Researcher: A serine on one strand of the target hydrogen-bonds with the starting binder, backbone to backbone. The target is a peptidase A2 domain-containing protein from an Acidobacteriota bacterium, possibly just one domain of it, and the design is an 84-residue minibinder.

The target sequence is MAEQLTFDVKHIYPDDVDGITLEVILISGTTSTRTKAKLDCGADHCIFSREVGLKLGIDIESGLPKRMSSLTGTLDTFGHEITIQVAGIALHSVVYFAKHAGLPRNLLGRHGCIRQMFVGLVDYDNTLYLSPYSR

The binder starts as GAPIDATASLARLVDDDDDDPDLPIFLVVHVKGRYDEDDPAFQALVAEHAAEARELRATYLLVPYPRAPGSDRRRVEQYRVDNQ

Predicted complex (target, then binder):
Amino acid sequence: MAEQLTFDVKHIYPDDVDGITLEVILISGTTSTRTKAKLDCGADHCIFSREVGLKLGIDIESGLPKRMSSLTGTLDTFGHEITIQVAGIALHSVVYFAKHAGLPRNLLGRHGCIRQMFVGLVDYDNTLYLSPYSR
Amino acid sequence: GAPIDATASLARLVDDDDDDPDLPIFLVVHVKGRYDEDDPAFQALVAEHAAEARELRATYLLVPYPRAPGSDRRRVEQYRVDNQ
């Protein structure tokens, strides 16, 4: 018998060079902001630009410091409790905001996003399937 | 069952057009404890907040207690306490 999963959400993403992107709403206290982020199962954390943190009214440097390493260098960030709404799913998360301006892409990573969901990907059809991980 | 520990707040979208009256408002309900979706107290809480969201023309967001162990949330909370 084949394994079967059912999903609450079907999302079709653009066929472009920016990767698998989703509109997200970040919520901190009484403030929310809308932006785009790349779903990235290779990223350990959710990482968003300094500019997004400032729009939320966050004192970015007051968060939990974390230096992130990649093949191209290091990135200093600060972690904050943030509610993420993505594809109608609301997640209680920690988001790391970059210390410096100019982050090229916002990322939805494993901790704080992907590990809270069932995720199905049919990239040939540009289709992402999602459910909260509480079934 | 036992009463559900939850908090509600309104959050406004602030980035795009400050004068746009159609920008979404979110009624964000954080459930702090564990719950059973079949619990009548939980169902009553959902119904009450869904009705409130409708009256306010807000989008209802239920934010459940995270089930994954090792969440960074506690580390961030403790860091803020230690550095206040």

Modeller: That serine is target S32. Every structure and outcome here is a computed prediction, with nothing measured. Each variant is made from, and compared with, the running best.

Researcher: Take the binder mutations S9N, L13Q and V76K. S9 grazes target G29, loop residue L13 hydrogen-bonds to target S32 and rests against S32 to R34, and V76 packs against target L64, G79 to E81 and V94.

Modeller: Computed binding is about unchanged, so the starting design stays. In a shifted pose, N9 bonds to the backbone of target G29, Q13 touches only S32, and K76 finds no steady partner. Gains and losses may cancel.

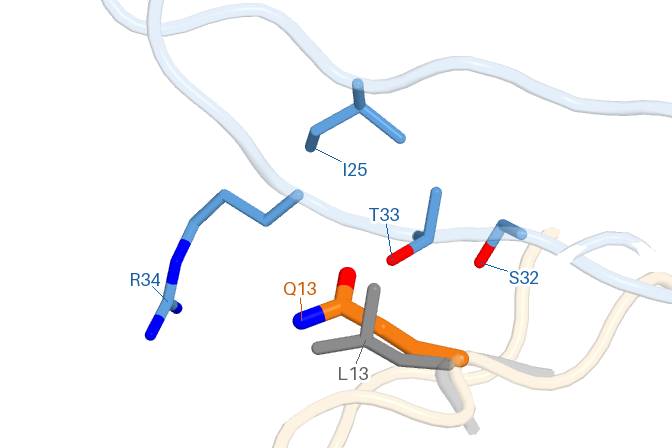
L13Q near target S32, T33 and R34, with the old side chain gray, the new one orange and target residues blue. Only one of the repeated predictions is pictured each time, with dashes for its possible hydrogen bonds; the text counts only contacts that most of the models share.

Researcher: What about R12K, D16N, E37L and R75H? R12, on the first strand, pairs its backbone with target T30 and S32. D16 has no steady contact, E37 brushes target S134, and R75 lies against target L64, near the like-charged K66.

Modeller: The calculation strongly disfavors this variant. It has no reliable placement on the target, so contacts cannot show which mutation is responsible.

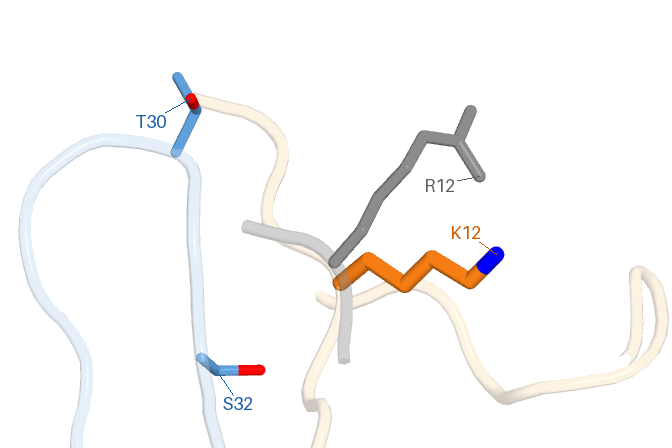
R12K overlaid on the earlier pose, beside target T30 and S32.

Researcher: Suppose R12K comes with V28L, D72L and R75Q. V28 packs against target I27, while D72 touches target V94 and hydrogen-bonds to Y96.

Modeller: The modelled interaction gets much weaker, and the pose is uncertain. Leucine cannot make the aspartate's side-chain hydrogen bonds and may crowd position 28, though neither effect is isolated.

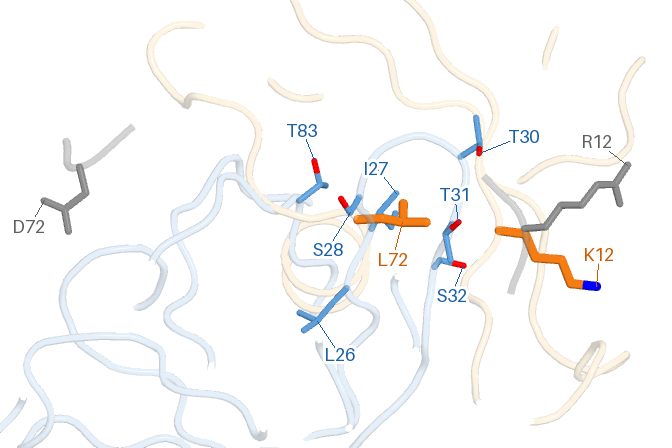
R12K and D72L overlaid on the earlier pose, with target I27, T30, S32 and T83.

Researcher: And S9R, L13I, H30R and L62I? Besides the positions facing target G29 and S32, these involve H30, hydrogen-bonded to target T83, and L62, just reaching target A90.

Modeller: That is a far poorer predicted binder, with no dependable pose. A long, charged arginine may fail to replace the histidine's bond.

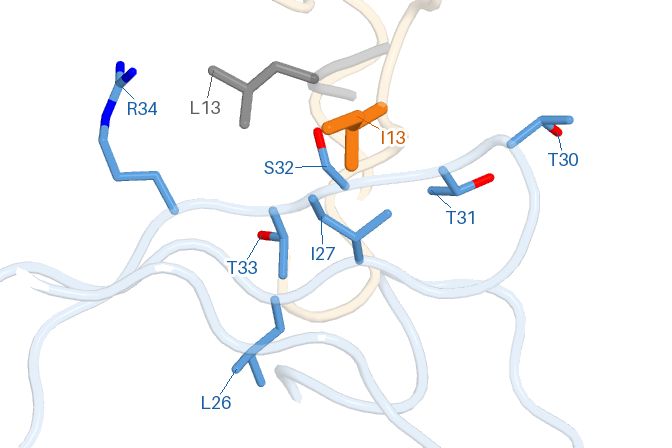
L13I overlaid on the earlier pose, near target S32, T33 and R34.

Researcher: How do L13Q, F26T and P64N fare? F26, on the second strand, lies against target I25 and S32, and P64 skims target A90 and H92.

Modeller: Computed binding goes down, and the placement is unclear. L13Q has appeared in a neutral variant, so suspicion leans toward the others. Threonine would cover less of target I25 than an aromatic ring does.

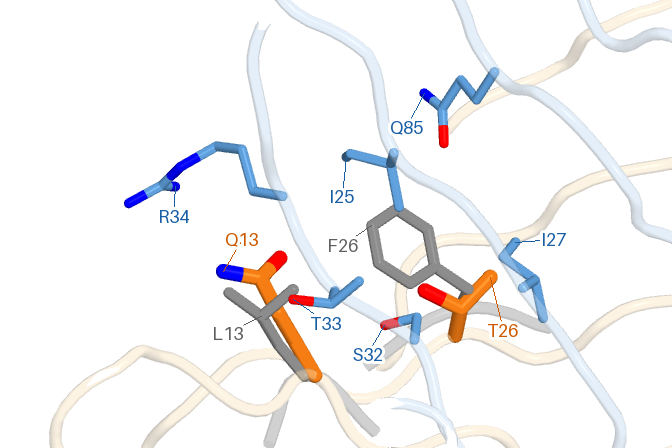
L13Q and F26T, with target I25, I27, S32 and R34.

Researcher: What does L13P do alone, replacing the leucine that runs along target S32 to R34?

Modeller: It is predicted to stabilize the complex and becomes the running best. P13 hardly touches target S32, and the hydrogen bond is gone. However, binder V14 now packs against target T33, and binder D20 forms a salt bridge with target R34, while V76 loses target G79 and H80. Proline restricts the backbone, which may set up the loop for its neighbours' contacts.

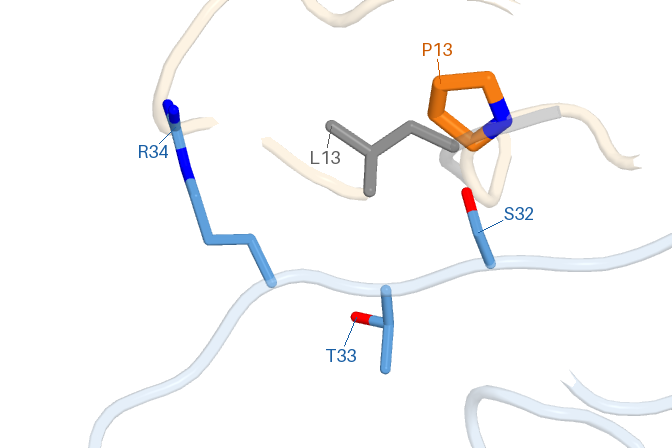
L13P beside target S32, T33 and R34.

Researcher: From there, consider R12K, P13N and R67Y. R12 still pairs with target T30 and S32, and P13 grazes S32. R67 packs against target Y133 and bonds to the backbone of R135.

Modeller: This variant is disfavored by the calculation. The pose shifts, with K12 keeping the backbone pairing, N13 bonding to target S32 and Y67 only brushing target H92. Binder D15 gains bonds to target T33 and R34, but the V14 and D20 contacts that came with proline disappear. Extra hydrogen bonds apparently need not make up for such losses.

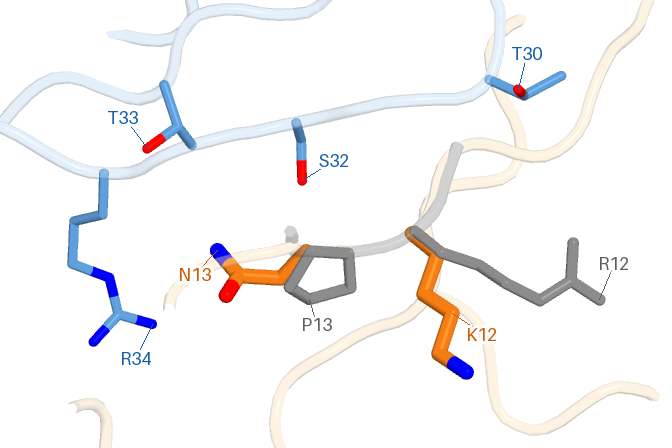
R12K and P13N, with target T30, S32, T33 and R34.

Researcher: What of A11Y, D17L and H30Y? A11 sits against target T30, D17 lightly touches target T33, R34 and K55, and H30 bonds to target T83.

Modeller: Computed binding drops sharply, leaving no trustworthy pose. Tyrosine may be too bulky for the alanine's place, and leucine removes a negative charge near two basic target residues.

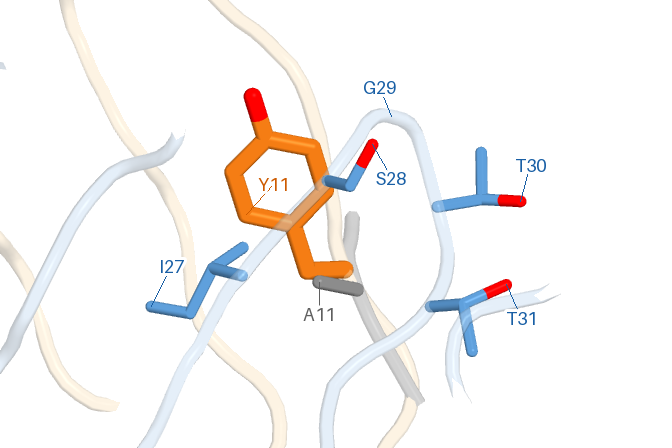
A11Y near target I27, G29, T30 and T31.

Researcher: Then A11K, V28Q, H30Y and L61I? A11, V28 and H30 face target T30, I27 and T83 respectively, and L61, on the third strand, packs against target Q85 and A90.

Modeller: They are predicted to destabilize the complex greatly, and no clear pose emerges. A polar glutamine against target I27 is one plausible cost. Both variants with H30Y fare badly, but both also enlarge A11.

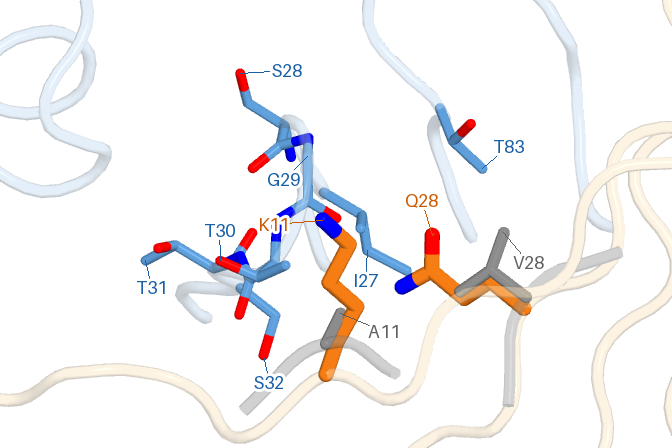
A11K and V28Q overlaid on the earlier pose, with target I27, T30 and T83.

Researcher: How about R12K, L62Q and R75L? R12 pairs with the target strand, L62 skims target A90, and R75 sits by target L64 and K66.

Modeller: The modelled interaction is far weaker, with the placement unresolved. Removing the positive charge near target K66 looks helpful, yet histidine, glutamine and leucine all appear in losing variants. Each comes with R12K, so their effects cannot be separated.

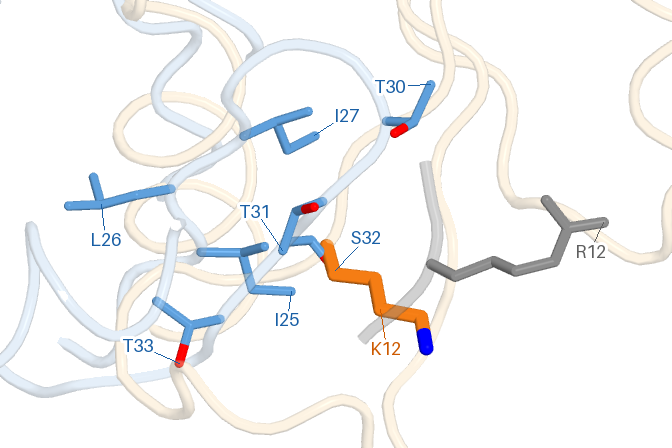
R12K overlaid on the earlier pose, near target T30, T31 and S32.

Researcher: Consider L23M, F26M and L61R. Loop residue L23 rests on target R34, F26 on target I25, I27 and S32, and L61 on target Q85 and A90.

Modeller: The calculation disfavors them heavily and settles on no convincing pose. Methionine is hydrophobic but flexible, so it may cover the two isoleucines less well than a flat ring. Arginine also puts a charge where leucine packed.

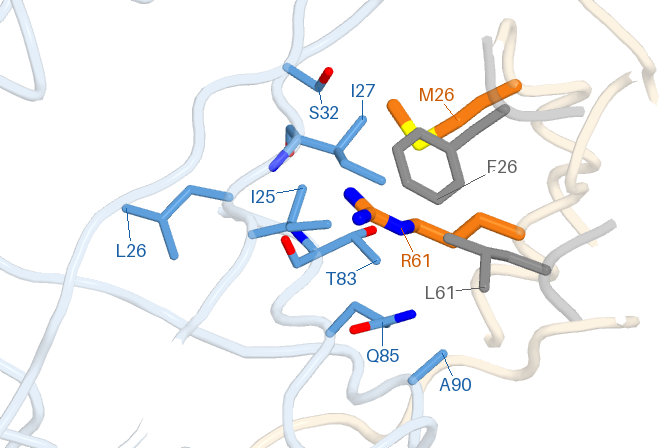
F26M and L61R overlaid on the earlier pose, with target I25, I27, Q85 and A90.

Researcher: What happens with S9Q, L23E and P64I? S9 barely reaches target G29, L23 lies against target R34, and P64 grazes target A90 and H92.

Modeller: Computed binding goes up substantially, and all three enter the running best. Q9 packs against target G29, E23 against R34, and I64 against T83 and H92. As the pose shifts, binder R73 reaches target Q116, R74 pairs its backbone with target H92, and Q78 bonds to target Q85, while V63 leaves H92. Glutamate complements arginine's charge, and isoleucine suits a strand better than proline. Both may help, but the credit belongs to the set.

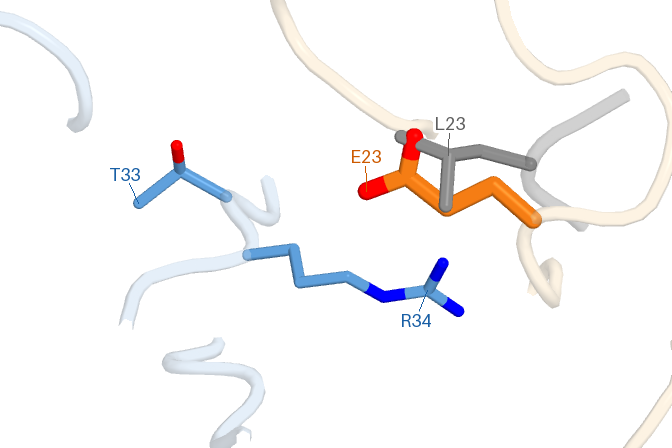
L23E beside target T33 and R34.

Researcher: And D18A, I25T, L45F and E55R? None of these binder residues steadily touches the target. D18 is in a loop, I25 on the second strand, and the other two in the helix.

Modeller: This is a better predicted binder, and all four are carried forward. The new side chains make no steady target contact either. Elsewhere, binder D17 bonds to target T33 and the backbone of R34, and E23 takes over the salt bridge with R34 from D20, while I64 loses target T83. The effect seems indirect, perhaps through the fold or the acidic loop.

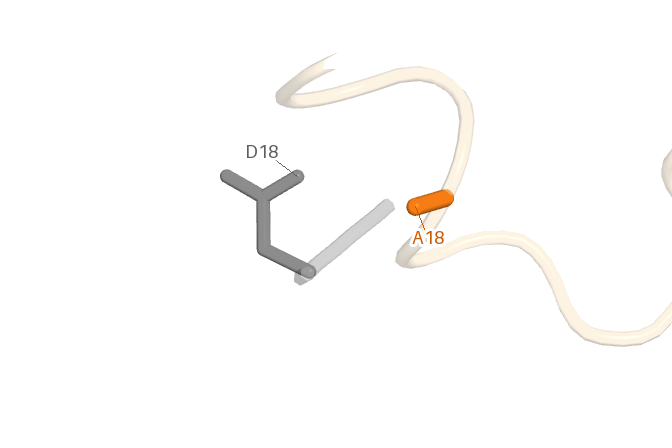
D18A with the old binder overlaid on the new pose, and no target residue close enough to draw.

Researcher: What about A11I, D15E and Y60P? A11 meets target T30, D15 brushes target K55, and Y60, on the third strand, packs against target Q85.

Modeller: A large destabilization is predicted, with no reliable pose. Proline could disrupt the strand as well as remove the ring. Once again, a larger residue at position 11 accompanies a loss, suggesting limited room.

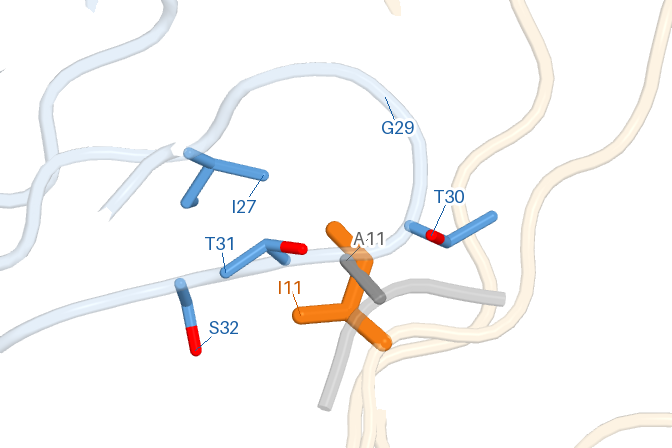
A11I overlaid on the earlier pose, near target G29, T30 and T31.

Researcher: Take L10E, R12K, V14Y and F26D. L10 grazes target G29 and T30. R12 and V14 both pair with target S32, and V14 also packs against T31 and T33. F26 now covers target I25, I27 and Q85.

Modeller: The modelled interaction weakens greatly, and the binder's position is uncertain. Aspartate is a poor match for two isoleucines, and tyrosine may crowd the paired strands.

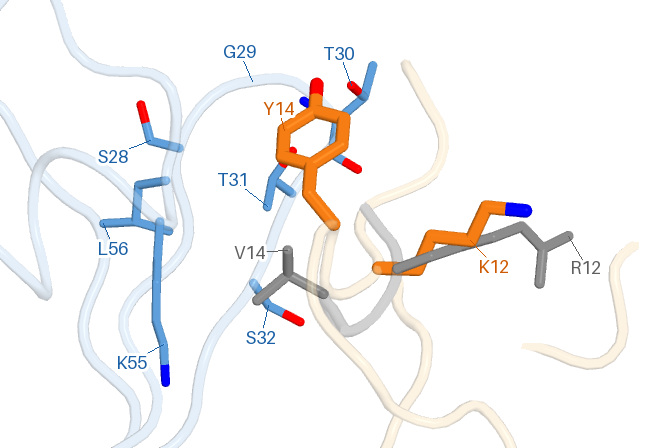
V14Y and R12K overlaid on the earlier pose, with target T30, T31, S32 and K55.

Researcher: And L10F, Y60F, R73G and R74K? L10 skims target G29 and T30, Y60 touches target Q85, and R73 touches target Q116. R74 forms a salt bridge with target E81 and both packs and pairs with H92.

Modeller: Computed binding falls a long way, without a credible pose. Glycine removes a packing side chain and may loosen the loop, while lysine keeps the charge but lacks arginine's flat, multiply bonding tip. The individual costs are unknown.

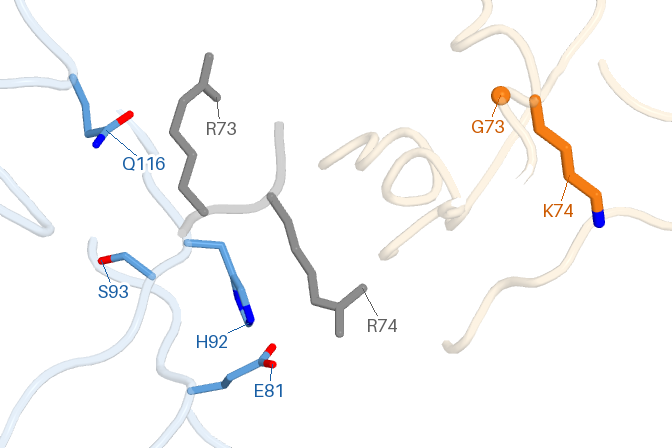
R73G and R74K overlaid on the earlier pose, with target E81, H92 and Q116.

Researcher: Which design is best overall?

Modeller: The one carrying S9Q, L13P, D18A, L23E, I25T, L45F, E55R and P64I. It is a far better predicted binder than the start, with a confidently modelled interface.

Its sequence is GAPIDATAQLARPVDDDADDPDEPTFLVVHVKGRYDEDDPAFQAFVAEHAAEARRLRATYLLVIYPRAPGSDRRRVEQYRVDNQ

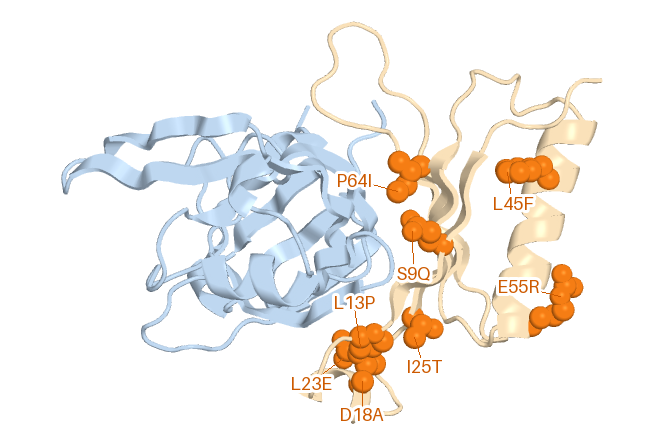
The final complex, with the target pale blue, the binder pale orange and side chains that differ from the start as orange spheres.

Researcher: So what does this target want from a binder?

Modeller: The predictions favor backbone pairing at two places: binder R12 and V14 along target T30 and S32, and binder R74 against target H92. Around the first, they favor a small residue at 11, proline at 13, and acidic D17 and E23 facing target T33 and R34. An aromatic F26 covers target I25 and I27. Around the second, hydrophobic I64 and V76 pack against target H92, R67 and R74 complement target E81, and Y60 and Q78 meet target Q85.

The calculations lean against enlarging A11 or V14, replacing F26 or H30, swapping R12 for lysine, and putting proline at 60. Only L13P is assessed alone, so these warnings are inferences from combined mutations.